# Substitutions in a minibinder against a Halovivax DUF7344 protein

Target, a DUF7344 domain-containing protein from Halovivax: MPETVVDGDGSTVWRLLGEPRRHHVLRHLDDTGETTTADLSRAITEYCDGDDEQVRLALRHVDVPKLADADVLEYDPERDRIEPTPRVETLCAVLDAVDERLE

Starting minibinder, 91 residues: SLLELYEELIKRNPKYPKAIYYLAVLAYLLVRPGGSENQDEVVEKMLKEKIPQVIEEQRENERIIEEYLEEEEEGSSSKKKKKKKKKKKKR

Folding the sequences together gives this model.
Amino acid sequence: MPETVVDGDGSTVWRLLGEPRRHHVLRHLDDTGETTTADLSRAITEYCDGDDEQVRLALRHVDVPKLADADVLEYDPERDRIEPTPRVETLCAVLDAVDERLE
Amino acid sequence: SLLELYEELIKRNPKYPKAIYYLAVLAYLLVRPGGSENQDEVVEKMLKEKIPQVIEEQRENERIIEEYLEEEEEGSSSKKKKKKKKKKKKR
């Protein structure tokens, strides 16, 4: 089954949500909207494995680029500005559905 | 049988139990039962195919992060050594 389709078969959802740090990213974006990498890092570090620097580097070099490539957020590196797209709400609905099953 | 698959995946990838568990639950949410296949078999096939891919991607990402950490430690170690204590010339 092809995995490159962004929306059809759930492959993108699997790859994005397979990293628990990204669950916290999505929740924060859904909650606050526009943000910066610095604010995002401060908001989620206590919930993630690793220290401040590991989380910051992961966001900057792994998570934000991957989420931008998947059109989940728009990133302007010159201004350090992150804007969510409607896919954030969609992915958070998936997170909610999973959380209900975990209960 | 799904429990056996979960235990096998954890055994082979002991650093990622939360991710594997989450993806298993997610697979049940994403799988639409076909008329002829039961949901457990479809989920099992999906987990066997896709979980190794996700874990390999996570391992690669961890290597990338570690490389950046080493670069910053070298620079930070140099700066941290005496940056704030280097008898600052006043400006």

The site is mostly helical. Binder helix 2 lies against target W14 and G18 and a largely nonpolar stretch that includes L95, A97, V98 and L102. Binder helix 3 also covers target W14, then runs past R15, K66 and V62 toward E53, R56 and L57.

All structures and outcomes here come from computation, and none has been measured. Each candidate is built on the baseline, the best design so far, and is compared with it.

## 1. A19→S + N61→D

Engineered into the starting design, A19→S + N61→D tightens predicted binding. In helix 2, A19 only grazes target G18, whereas serine hydrogen-bonds to its backbone. In helix 3, D61 keeps the asparagine's contact with target V62 and adds a salt bridge to target K66. Either new polar interaction could explain the gain, and both substitutions enter the baseline.

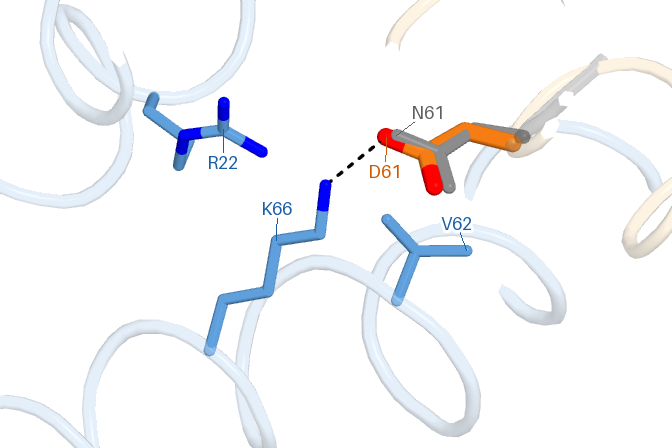
N61→D beside target R22, V62 and K66, with the old side chain gray, the new one orange and target residues blue. Throughout, dashed lines are the polar contacts of just the one model drawn; the discussion ignores those that don't recur across predictions.

## 2. R32→E

R32→E, in a binder loop, has a neutral influence on modelled binding. Neither side chain makes lasting contact with the target, which probably explains why reversing the charge matters so little. The baseline keeps R32.

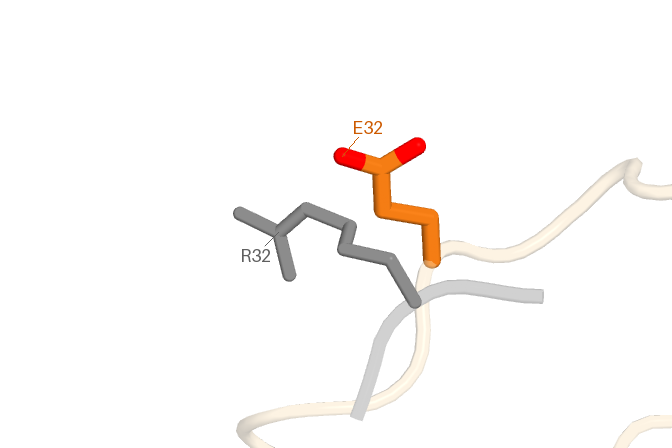
R32→E, with the old binder laid onto the new pose and no target residue near enough to draw.

## 3. L69→K + E72→Y

Computationally, the candidate carrying L69→K + E72→Y binds comparably to the baseline. In helix 3, L69 rests against target E53 and L57, and lysine trades those contacts for a salt bridge to target D51. Y72 still touches target L57 but gives up both the glutamate's salt bridge to R56 and its like-charge approach to E53. Gains and losses may cancel, and neither substitution is kept.

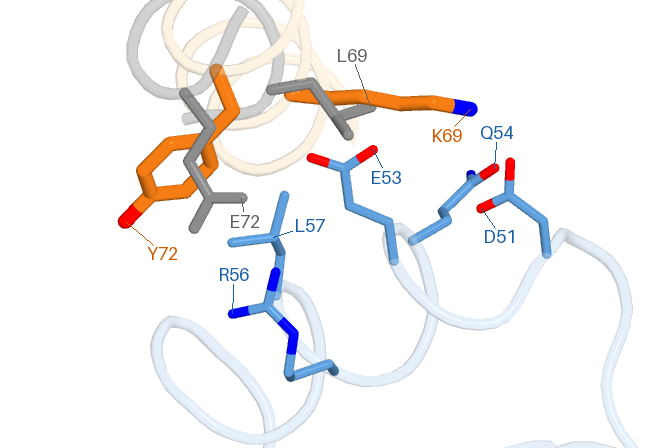
L69→K + E72→Y among target D51, E53, Q54, R56 and L57.

## 4. S78→E

Introduced into the binder, S78→E leaves predicted affinity about the same. This position lies farther along helix 3, where neither serine nor glutamate steadily engages the target. The baseline stands.

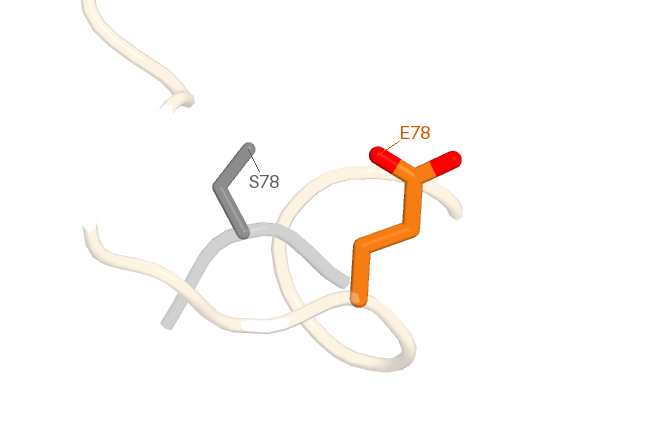
S78→E, with the old binder overlaid on the new pose and no target residue within drawing range.

## 5. L29→I + R32→F

L29→I + R32→F is predicted to be binding-neutral. In helix 2, L29 meets target A97, V98 and R101, while isoleucine retains only A97 and V98. F32 finds no stable partner from the loop. An aliphatic side chain of the same size seems adequate at position 29, but neither change is carried forward.

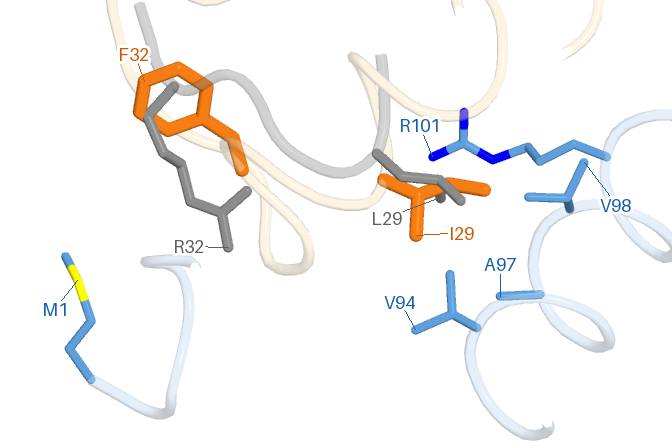
L29→I + R32→F with target M1, V94, A97, V98 and R101.

## 6. Y21→E + E72→K

The Y21→E + E72→K candidate is classed as neutral for computed affinity. Helix 2 position 21 touches target L102 with either side chain. Binder position 72 sits between opposite charges: glutamate pairs with target R56 and lies near E53, while lysine pairs with E53 and lies near R56. The reversal appears to exchange one compromise for another, and the baseline is unchanged.

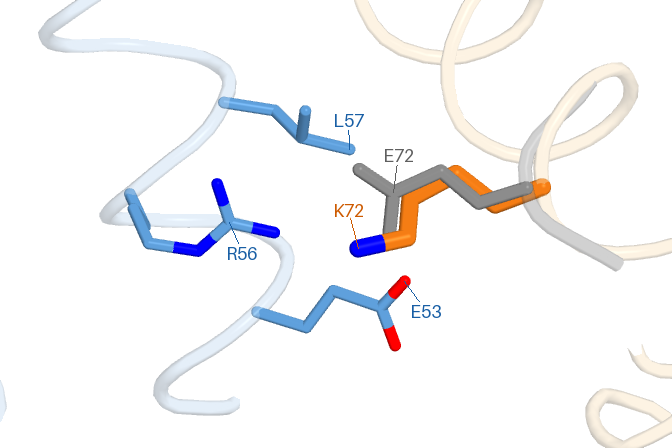
E72→K next to target E53, R56 and L57.

## 7. L30→V + L69→R

Built into the baseline, L30→V + L69→R is expected to tighten binding. Helix 2 position 30 only brushes target W14 before and after. R69 preserves the leucine's contacts with target E53 and L57, and adds a salt bridge to D51 and a hydrogen bond to Q54.

The lysine in candidate 3 also reaches target D51 but loses the packing, so arginine may benefit from providing both. It is not tested alone, however. Both substitutions join the baseline.

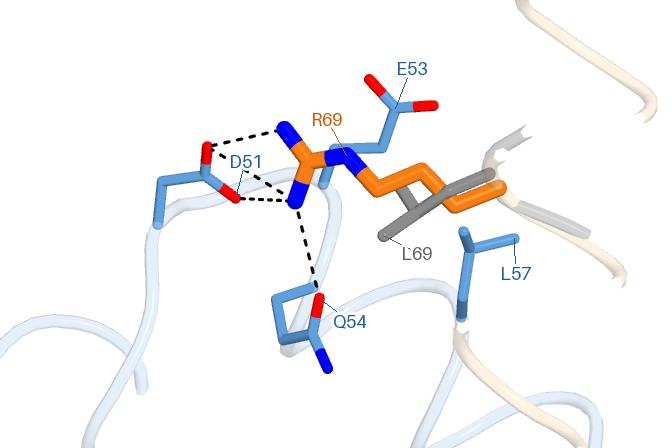
L69→R with target D51, E53, Q54 and L57.

## 8. S19→G + L47→Q

Within the binding region, S19→G + L47→Q disfavors predicted binding. Glycine has no hydroxyl to bond with the backbone of target G18, and it tends to destabilize helices. In helix 3, Q47 loses the leucine's contact with target W14. The binder also shifts, drawing its V25 and L29 away from target R101. Either substitution could be responsible, and both are dropped.

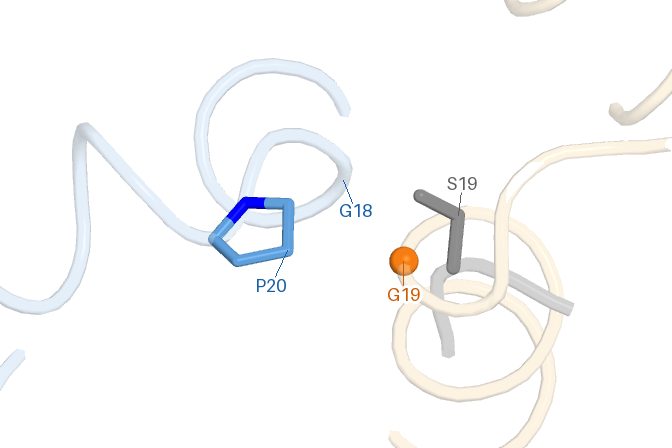
S19→G near target G18 and P20.

## 9. E57→Y

In the calculations, the binder with E57→Y binds about as well as the baseline. From helix 3, E57 forms salt bridges with target R15 and K66. Tyrosine still lies against R15 and hydrogen-bonds to K66, which may make up for the lost charge pairing. E57 stays.

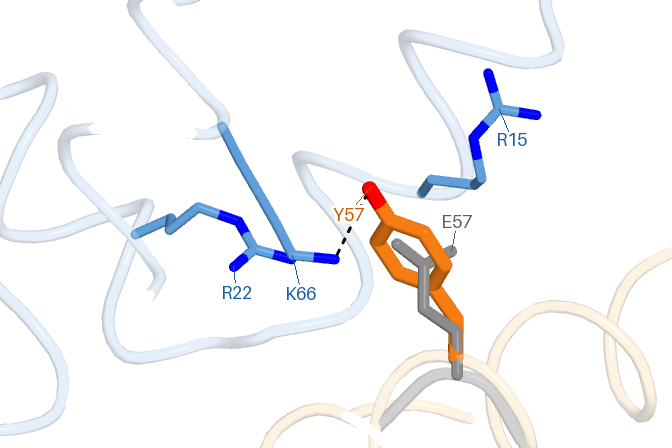
E57→Y beside target R15, R22 and K66.

## 10. A27→D

Placed in helix 2, A27→D compromises predicted affinity. The alanine methyl sits against target W14, while aspartate makes only glancing contact. Binder L47 also loses W14, and binder V25 and L29 lose target R101 and A97, respectively. A carboxylate is costly to remove from water and probably suits this nonpolar cluster poorly. The baseline retains A27.

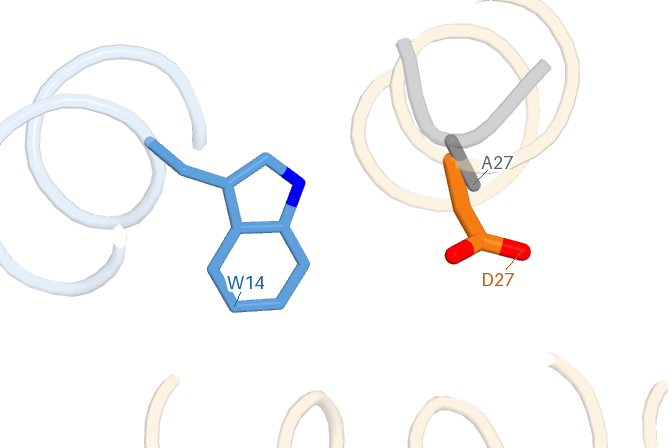
A27→D beside target W14.

## 11. I51→W + Y68→S

I51→W + Y68→S, both in helix 3, is a loss for modelled binding. I51 is at the fringe of target W14, and tryptophan there makes no consistent contact. Position 68 touches target H61 as either tyrosine or serine. The smaller serine may cover less of the histidine, but the contacts do not clearly explain the result. Neither substitution is kept.

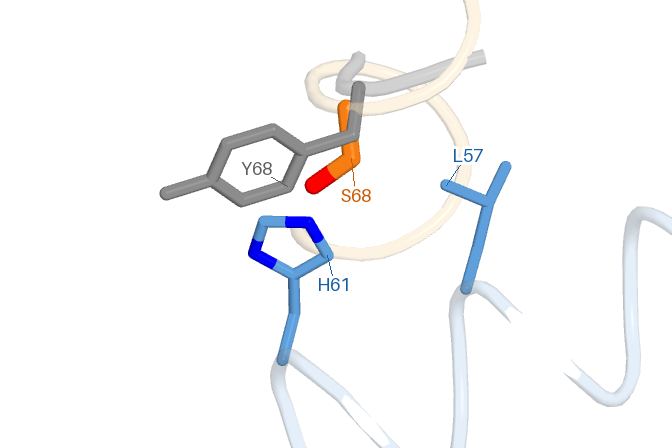
Y68→S with target L57 and H61.

## 12. Y22→F

Y22→F is classed as affinity-enhancing in the prediction. Both rings reach from helix 2 to target L17, H23, L95 and V98, so the contacts alone do not account for the gain. A plausible reason is that this mostly hydrophobic pocket accommodates the ring better without a polar hydroxyl. F22 becomes part of the baseline.

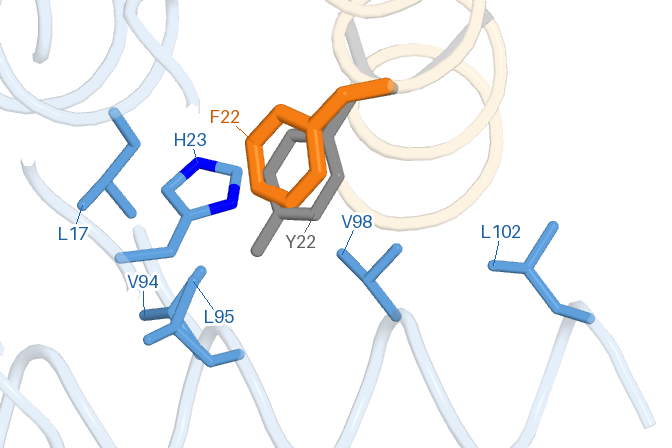
Y22→F among target L17, H23, V94, L95, V98 and L102.

## 13. K50→I + Q53→I

Engineered into helix 3, K50→I + Q53→I strengthens computed binding. I50 gives up the lysine's hydrogen bond to target S11 but stays against W14. Q53 has no steady partner, whereas I53 lies along target R15. Binder L26 and V30 also gain contact with target V98 and W14, respectively.

More nonpolar cover around target W14 and R15 is a likely explanation, though the share of each substitution is unknown. Both are carried forward.

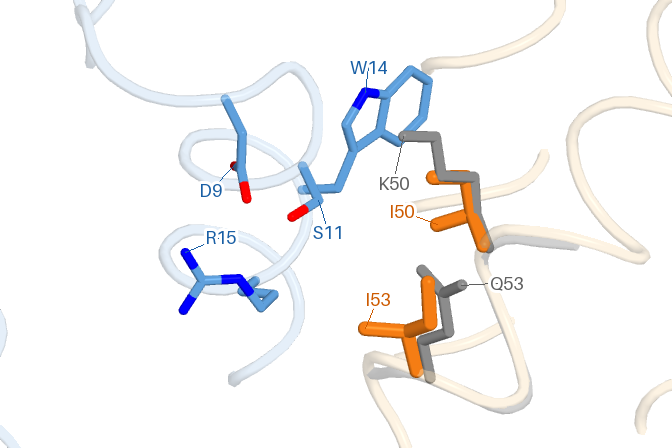
K50→I + Q53→I with target D9, S11, W14 and R15.

## 14. L23→D + L29→F

On the binding face of helix 2, L23→D + L29→F strongly disfavors predicted binding. L23 fits against target W14 and G18, but aspartate scarcely reaches G18. F29 keeps target R101 and loses A97 and V98. The binder moves on the target: its S19 loses the hydrogen bond to G18, and its F22 parts from L17 and L95.

Charge beside target W14 is a likely cause, as in candidate 10, although the bulkier F29 may contribute. The baseline is retained.

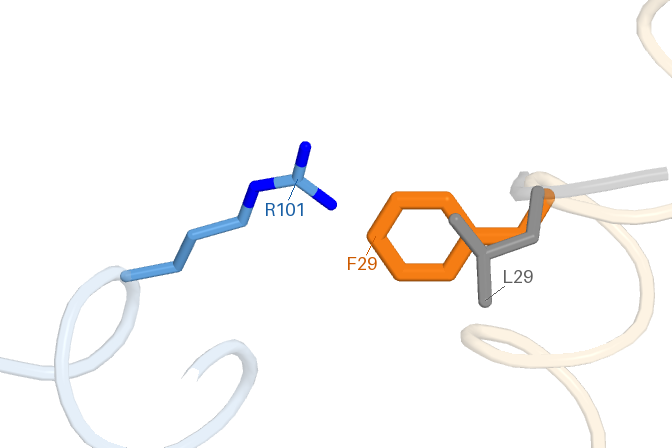
L29→F near target R101, with the old binder laid onto the new pose.

## 15. F22→I + L29→F

Computationally, the candidate with F22→I + L29→F binds less favorably than the baseline. I22 touches target P20 and H23 but no longer reaches L17, L95 or V98, suggesting that it underfills the pocket. F29 meets target V94, A97 and R101 but again misses V98, which binder L26 also loses. The effects of the two substitutions cannot be separated, and neither is adopted.

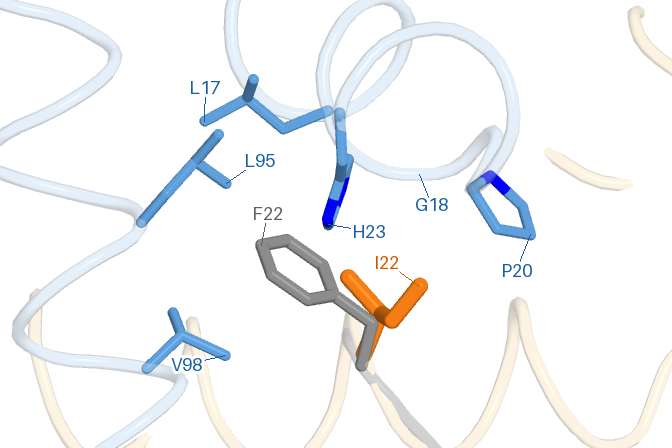
F22→I with target L17, G18, P20, H23, L95 and V98.

## 16. A27→D + Y68→W

Introduced together, A27→D + Y68→W lowers expected affinity. D27 remains against target W14 this time, and W68 touches target H61 as the tyrosine does, so these contacts reveal little. Because A27→D is unfavorable alone, it is the likelier cause, and the effect of W68 remains unresolved. Neither is kept.

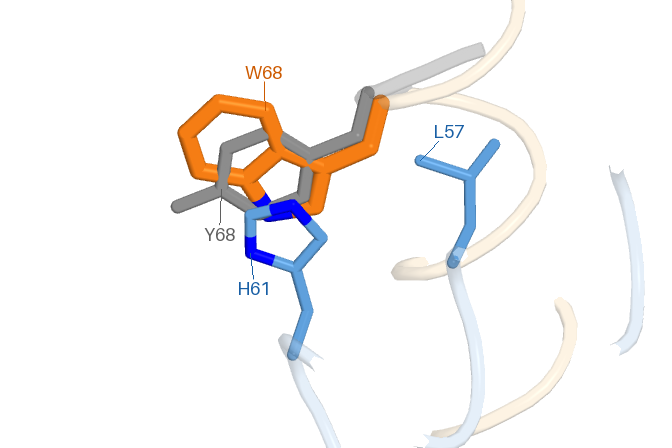
Y68→W beside target L57 and H61.

## Final design

The best design is candidate 13, whose predicted binding is far better than that of the start and whose interface is modelled with confidence. It carries A19→S + Y22→F + L30→V + K50→I + Q53→I + N61→D + L69→R.

Final sequence: SLLELYEELIKRNPKYPKSIYFLAVLAYLVVRPGGSENQDEVVEKMLKEIIPIVIEEQREDERIIEEYREEEEEGSSSKKKKKKKKKKKKR

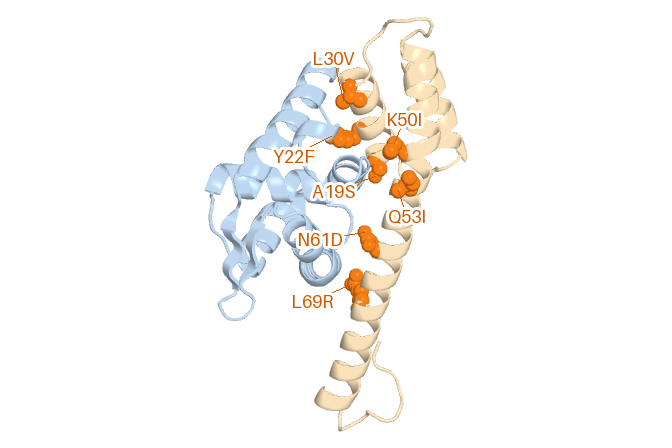
The final complex, with the target pale blue, the binder pale orange and side chains that differ from the start shown as orange spheres.

## What the target wants from a binder

The predictions favor a nonpolar surround for target W14 and the aliphatic part of R15, supplied by binder L23, L26, A27, V30, M46, I50, I53 and V54. At binder position 22, phenylalanine is preferred to tyrosine in the pocket formed by target L17, H23, L95 and V98. Leucine or isoleucine at binder position 29 maintains contact with target A97 and V98.

Around this core, the favored designs give polar side chains specific partners. Binder S19 and Q58 bond to the backbone of target G18, binder D61 pairs with target K66, and binder R69 reaches target D51, E53 and Q54. Binder position 57 accepts glutamate or tyrosine, while positions 21, 32, 72 and 78 appear tolerant of the substitutions tried.

The predictions argue against aspartate beside target W14, as shown at binder position 27 and suspected at 23. On the weaker evidence of paired substitutions, they also disfavor glycine at binder position 19, isoleucine at 22, phenylalanine at 29, glutamine at 47, and tryptophan at 51 together with serine at 68.